The target is an MqsR family toxin from a type II toxin-antitoxin system of Bacillales. Its binding site consists mainly of a short helix and the flanking loops, where exposed leucines lie among polar and charged side chains.

Target sequence: MSLEETCKTVLAEMKQLILEGKKHFVRRNRQGKNYLQQLLDMNLTSIDAAWECIVNDLNHTHYHSGPMHDHQDGPGSPLVVWVFKMEINGVIAYIKLKIETNGRGCVCLSFHEDEP

Starting minibinder, 94 residues: QLPPQPPTPEEQAEVANLLANMRAYIARYRREGGGPERPARPKASVLEQMRRQGPGARQLPDPDDEALRELIAEYKAARYGLASAEEYRRYLRQ

This is the structural model for those sequences.
Amino acid sequence: MSLEETCKTVLAEMKQLILEGKKHFVRRNRQGKNYLQQLLDMNLTSIDAAWECIVNDLNHTHYHSGPMHDHQDGPGSPLVVWVFKMEINGVIAYIKLKIETNGRGCVCLSFHEDEP
Amino acid sequence: QLPPQPPTPEEQAEVANLLANMRAYIARYRREGGGPERPARPKASVLEQMRRQGPGARQLPDPDDEALRELIAEYKAARYGLASAEEYRRYLRQ
């Protein structure tokens, strides 16, 4: 199966999980900004708006990198992370997602303005 | 009908942190003459999307909608290198 086909399949699963409410947005501070300020920089006012961008607008053409192992999951974990870059409201968003089977569903690890 | 819920201590801390961060970045952007993105007119669809994100706006405990809206406008003005929240609002109307 090609990388493109795998990416399309993974995104379809991610979106289905999000629509079922099996989703988790990680609230992290980054560069002195909390998660809400990071979203506001992309003219989004909520976590729900971020999920809507993923479900409605994200697709395989926004693929940037992955699948890759998240070192924090420990060796032997089957969990992988996918990174996407997509224009949202006139800025490029850096979006990092993973699927946690039998866990939190679709996990958004990063959703912030991309840096050159 | 569910009664309004008071914010939890965690929610209060998140809002306080947001406000403190925005004020710190306003001061920084004022010193630097703007943020990493120079002023560009947002597309009309972007402006409409910002106006329609009502459910997200209701996730935060907001003791004063007017004060928060003014702070957001001041933050955006500072980031775009504009002199005031009033200039930012005028820019959006163009």

All structures and binding effects described here are predicted by computation, not measured. Substitutions are always in the binder, and each variant is built on and compared with the running best, initially the starting design.

Y25I replaces a helix 1 tyrosine that hydrogen-bonds to the backbone of target Q31 and rests against target K33. The variant is predicted to bind more weakly. It has no reliable pose, possibly because isoleucine cannot supply the hydrogen bond used in this arrangement.

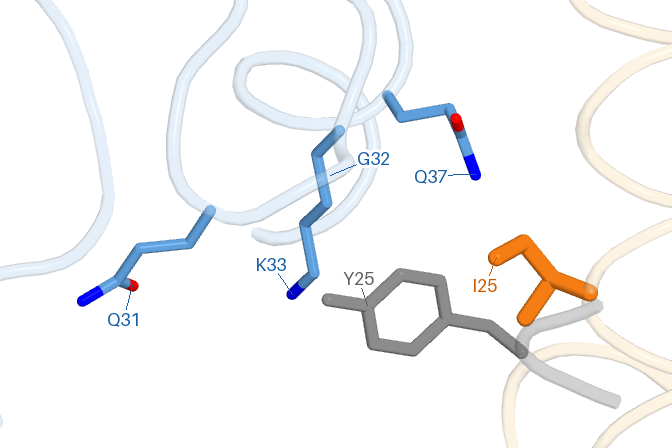
Y25I beside target Q31, G32, K33 and Q37, with the old side chain gray, the new one orange and target residues blue. Each close-up shows one of several predicted models, with close polar atoms joined by dashes; the text counts only contacts that most of the models share.

Y25Q puts an amide in place of the same tyrosine, next to target Q31 and K33. The calculation disfavors it. The binder's placement is again uncertain, suggesting that polarity alone does not replace the tyrosine.

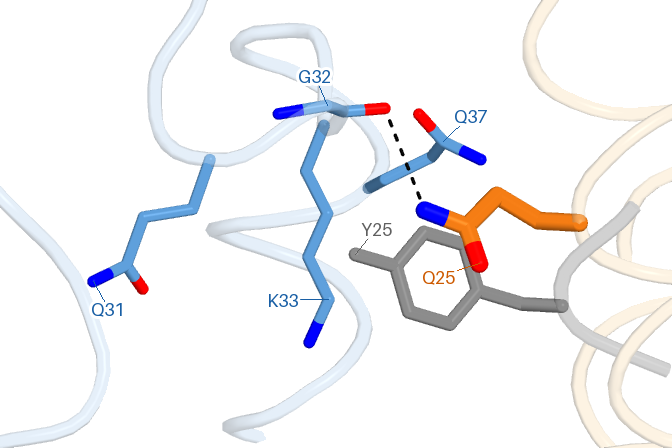
Y25Q with target Q31, G32, K33 and Q37.

R79L removes a helix 3 arginine that forms salt bridges with target D41 and E113, close to the like charge of target K33. It is predicted to diminish binding. No dependable pose emerges, and losing the salt bridges probably outweighs any relief from repulsion.

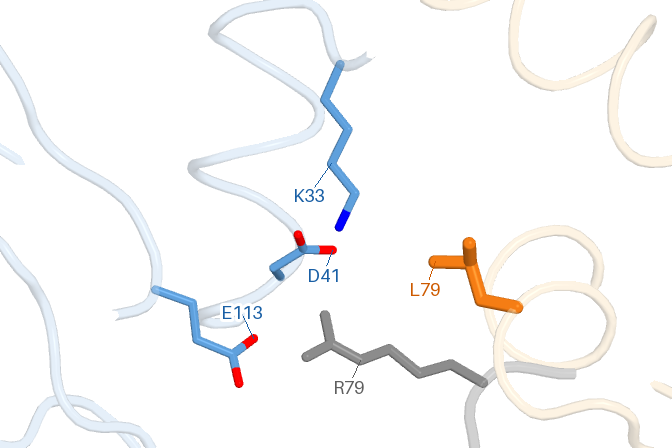
R79L with target K33, D41 and E113.

K76N+R79N changes that arginine along with a helix 3 lysine that hydrogen-bonds to target N43 and the backbone of target L40. The pair comes out behind in the prediction. The complex is poorly defined; short, neutral asparagines cannot form salt bridges, but neither substitution can be singled out.

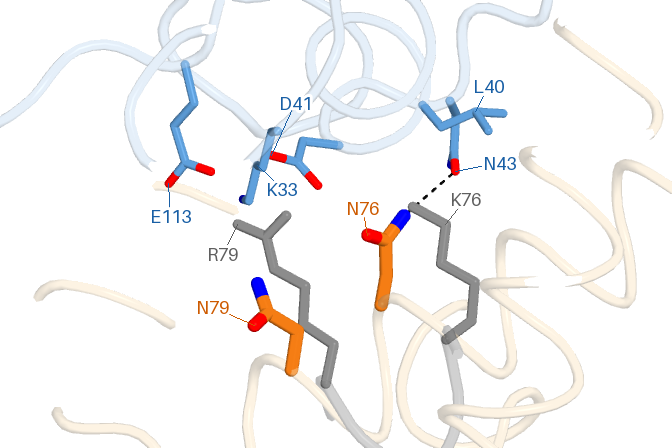
K76N+R79N with target K33, L40, D41, N43 and E113.

N17E alters a helix 1 asparagine that only grazes target N29 and N34. This variant is predicted to bind far more tightly and becomes the running best. The glutamate lies against target N34 and hydrogen-bonds to it, plausibly helped by its longer reach. The pose also shifts: binder E14 gains a backbone hydrogen bond to target N34 and contact with target Y35, while binder N21 bonds to target Q37. Binder L18 leaves target N34, binder M22 leaves target Q37, and binder Y25 loses its bond to target Q31, so the gain may reflect the whole rearrangement.

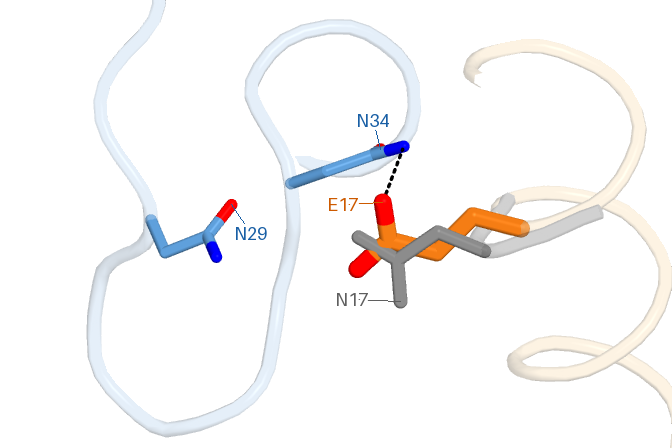
N17E with target N29 and N34.

Y75V exchanges a helix 3 tyrosine that hydrogen-bonds to target Q37 and D41 and leans on target L40. It is strongly disfavored by the calculation. The model finds no secure placement, perhaps because valine has neither the reach of the ring nor its hydroxyl.

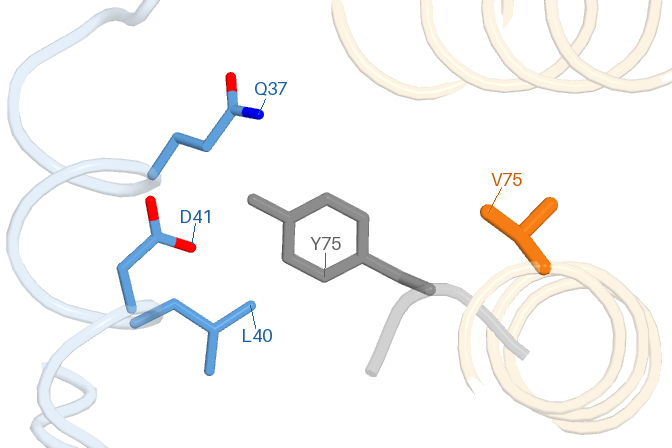
Y75V overlaid on the earlier pose, with target Q37, L40 and D41.

G35R+P61F changes two loop residues, neither in steady contact with the target. The combination is predicted to boost binding and is carried forward. In a shifted pose, binder F61 meets target T45 as binder L60 leaves it, while binder R35 has no consistent partner. Binder K43 gains a salt bridge to target E87 and contact with target N89 and G90. The new aromatic surface may help, but replacing glycine or proline also changes loop flexibility, and the credit belongs to the pair.

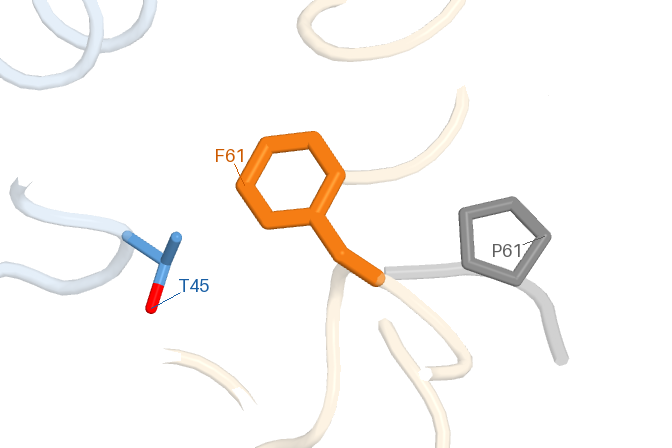
P61F with target T45, the old binder overlaid on the new pose.

L18Y enlarges a helix 1 leucine nestled against target L36, Q37 and L40. The variant comes out far behind in the prediction. It lacks a convincing pose, suggesting that a rigid, hydroxyl-bearing ring fits this largely nonpolar patch poorly.

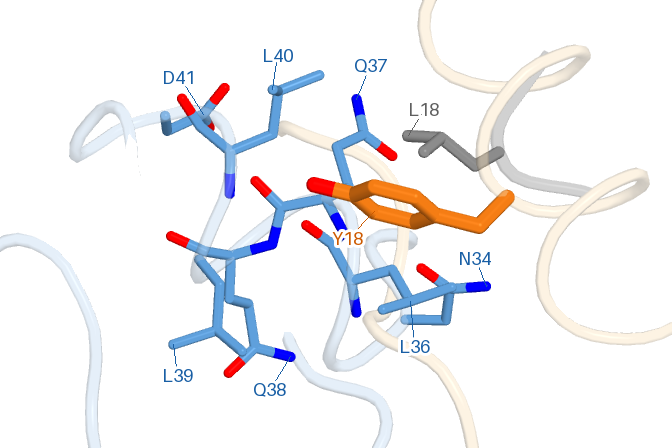
L18Y overlaid on the earlier pose, with target N34 and L36 through D41.

Y75R puts a positive charge where tyrosine engages target Q37, L40 and D41. It is predicted to bind much more weakly. Although arginine could in principle pair with target D41, no reliable complex forms in the model; a flexible chain seems a poor substitute for the ring.

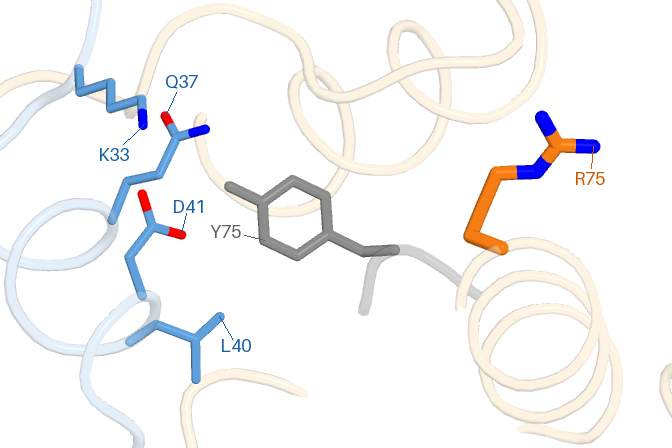
Y75R overlaid on the earlier pose, with target K33, Q37, L40 and D41.

K76L replaces the lysine that touches target L40 and bonds to its backbone and to target N43. Predicted binding is essentially unchanged, and the lysine stays. Leucine only brushes those residues, and binder A44 loses its backbone bond to target N43. New hydrogen bonds from binder Q49 to target T45 may compensate.

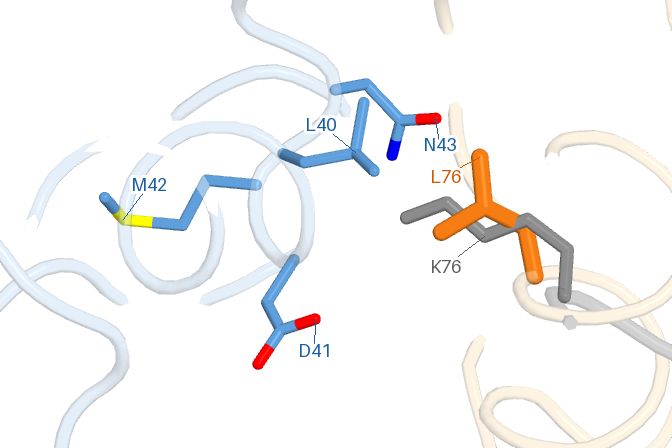
K76L with target L40, D41, M42 and N43.

M50F+R79I alters a helix 2 methionine lying against target T45 and the arginine paired with target D41 and E113. The calculation heavily disfavors the result. Phenylalanine keeps the contact with target T45, and binder Q49 adds a backbone bond there, but isoleucine has no lasting partner. Binder K43 and A44 also lose contacts. The missing arginine salt bridges are a likely cause, consistent with R79L, although M50F is not tested alone.

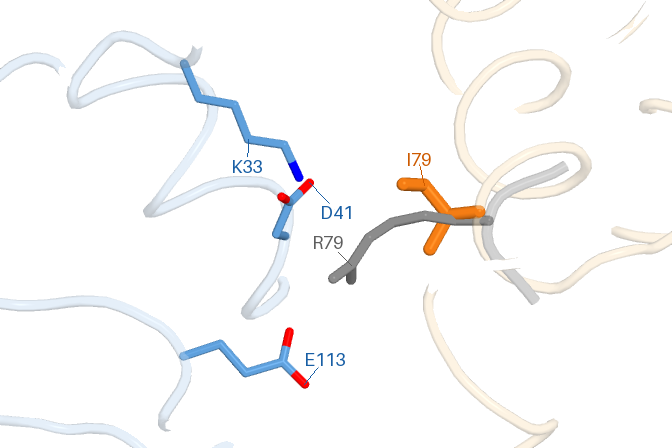
R79I with target K33, D41 and E113.

Y75Q offers an amide in place of the tyrosine bonded to target Q37 and D41. It is predicted to diminish binding sharply. With no settled pose, the inference is that hydrogen-bonding ability is insufficient without tyrosine's length and flat surface.

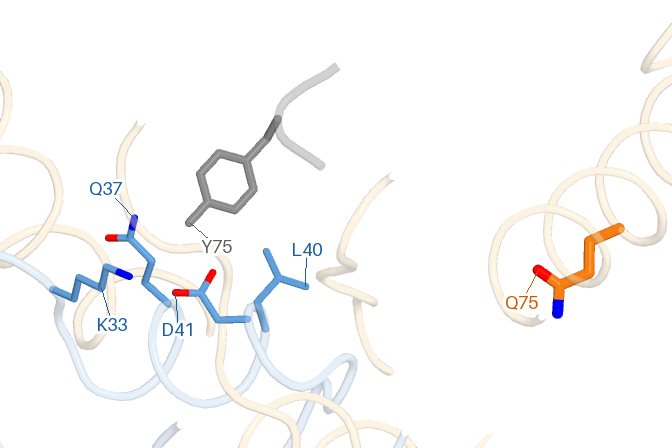
Y75Q overlaid on the earlier pose, with target K33, Q37, L40 and D41.

L18F introduces a nonpolar ring at the leucine touching target L36, Q37 and L40. This variant is predicted to bind far more weakly. Phenylalanine retains those neighbors and reaches target N34, while binder E17 switches from target N34 to target N29. Binder K43 loses its salt bridge, though binder R35 gains one with target E113 and binder Y25 meets target K33. Together with L18Y, this suggests that aromatic bulk disturbs the surrounding fit.

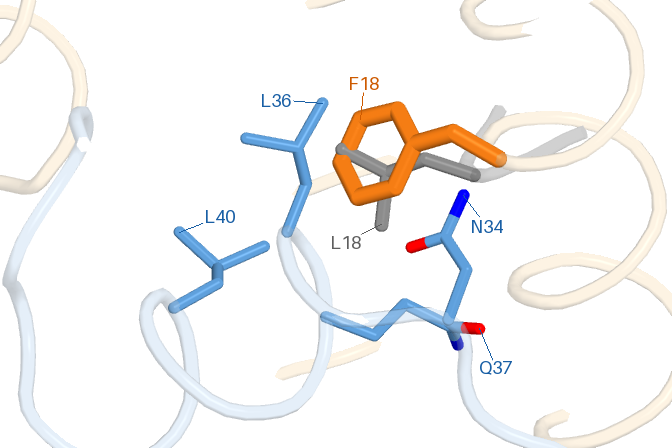
L18F with target N34, L36, Q37 and L40.

E17D shortens the glutamate that hydrogen-bonds to target N34. The prediction is about level, so glutamate is retained. Aspartate scarcely reaches target N34, and binder K43 loses its contacts as binder P42 meets target G90. The contacts do not explain the tie, which suggests that this side-chain hydrogen bond is not the whole benefit of N17E.

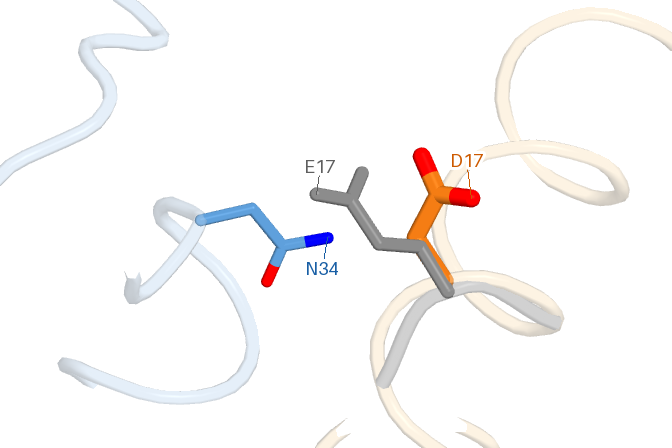
E17D with target N34.

L60W enlarges a loop leucine resting on target L36. The calculation shows no clear preference, and the running best stands. Tryptophan spreads across target L36, L40 and T45 and hydrogen-bonds to the backbone of the last, while binder P42 meets target N43. This loop apparently has room for bulk but gains little from it.

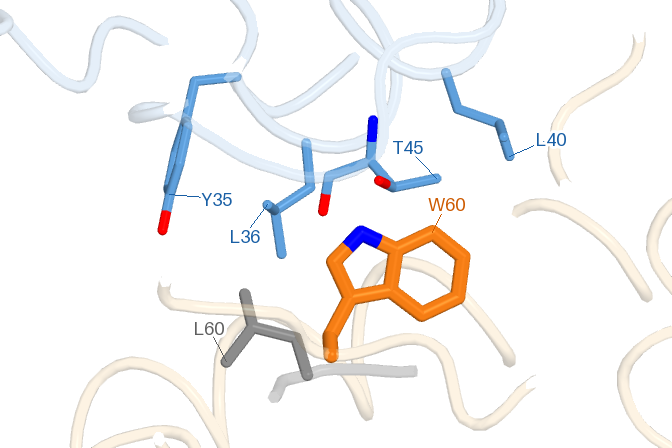
L60W with target Y35, L36, L40 and T45.

Y75H substitutes a smaller ring for the tyrosine spanning target Q37, L40 and D41. It falls far behind in the prediction. No trustworthy pose results, and histidine probably cannot place a polar group as far out as the tyrosine hydroxyl.

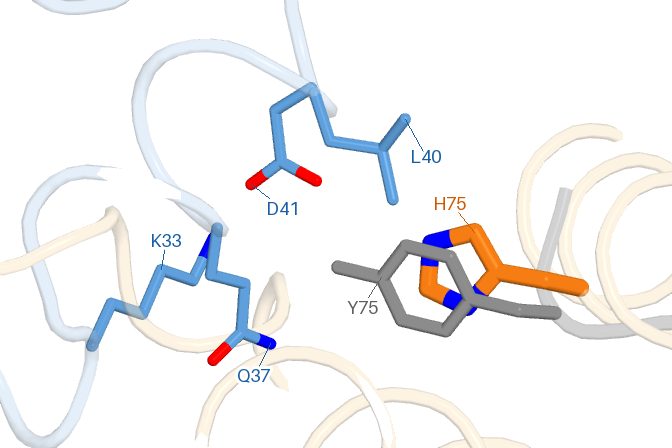
Y75H overlaid on the earlier pose, with target K33, Q37, L40 and D41.

Y25S trims the helix 1 tyrosine, which in the running best has no steady target contact. The variant is favored by the calculation and becomes the running best. Serine hydrogen-bonds to target Q37, which binder N21 releases. Binder R35 forms a salt bridge with target E113, and binder P42 and A44 engage target N89 as binder K43 leaves target E87 and N89. Unlike Y25I and Y25Q, this substitution removes a tyrosine that is already disengaged, so both the changed pose and serine's small size may matter.

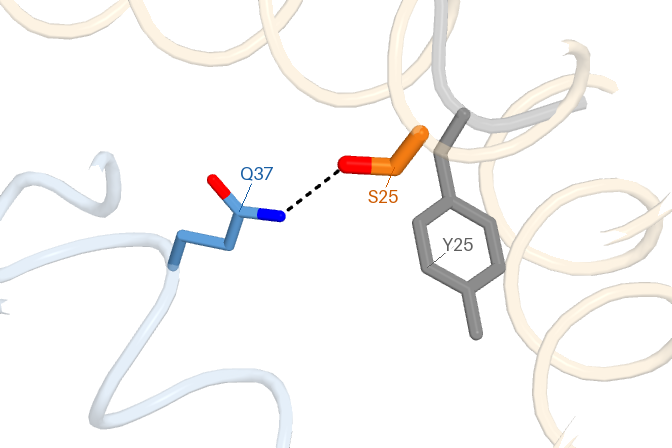
Y25S with target Q37.

L18D+A44K replaces the leucine against target L36 and Q37 and a loop alanine whose backbone bonds to target N43 and N89. The pair is predicted to diminish binding greatly and is not kept. The binder has no well-defined placement. A carboxylate beside target L36 is plausibly costly, but the lysine may also contribute.

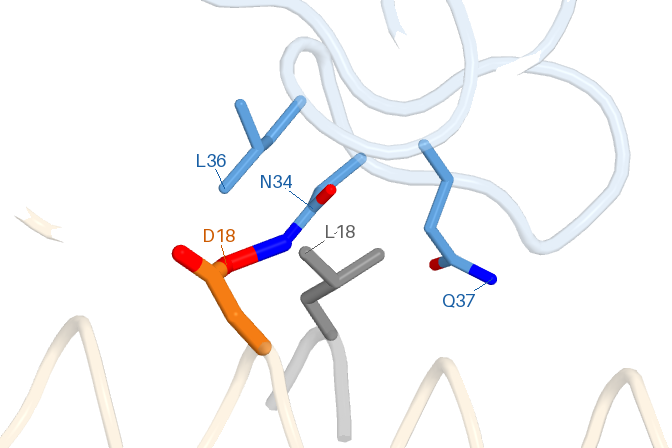
L18D with target N34, L36 and Q37.

The best design overall carries N17E+Y25S+G35R+P61F. It has a confidently modelled interface and is predicted to bind far more tightly than the starting design.

Final sequence: QLPPQPPTPEEQAEVAELLANMRASIARYRREGGRPERPARPKASVLEQMRRQGPGARQLFDPDDEALRELIAEYKAARYGLASAEEYRRYLRQ

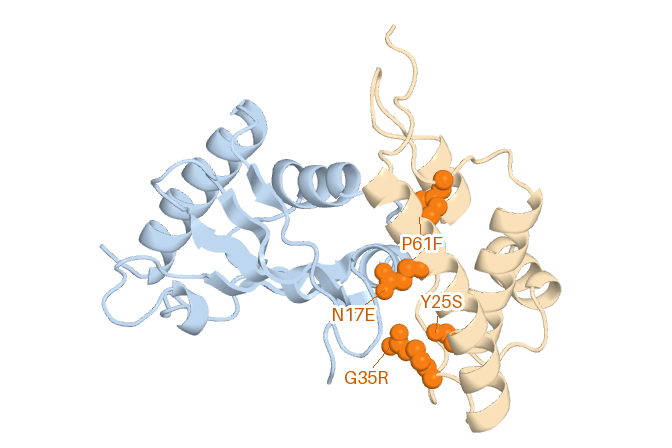
The final complex, with the target pale blue, the binder pale orange and side chains that differ from the start as orange spheres.

For this target, the predictions favor a binder that covers target L36 and L40 with nonpolar side chains and meets the surrounding polar groups with hydrogen bonds and salt bridges. Binder positions 18, 75 and 79 appear to carry the interface: leucine at 18 against target L36 and Q37, tyrosine at 75 reaching target Q37 and D41, and arginine at 79 pairing with target D41 and E113. Around them, the calculation prefers an acidic residue at binder position 17 near target N34, serine at 25 in the shifted pose, and arginine at 35 together with phenylalanine at 61. Binder positions 60 and 76 are more permissive, accepting tryptophan and leucine respectively without predicted gain. The predictions argue against aromatic rings, and probably negative charge, at binder position 18, against replacing the tyrosine at 75, and against giving up the positive charge at 79.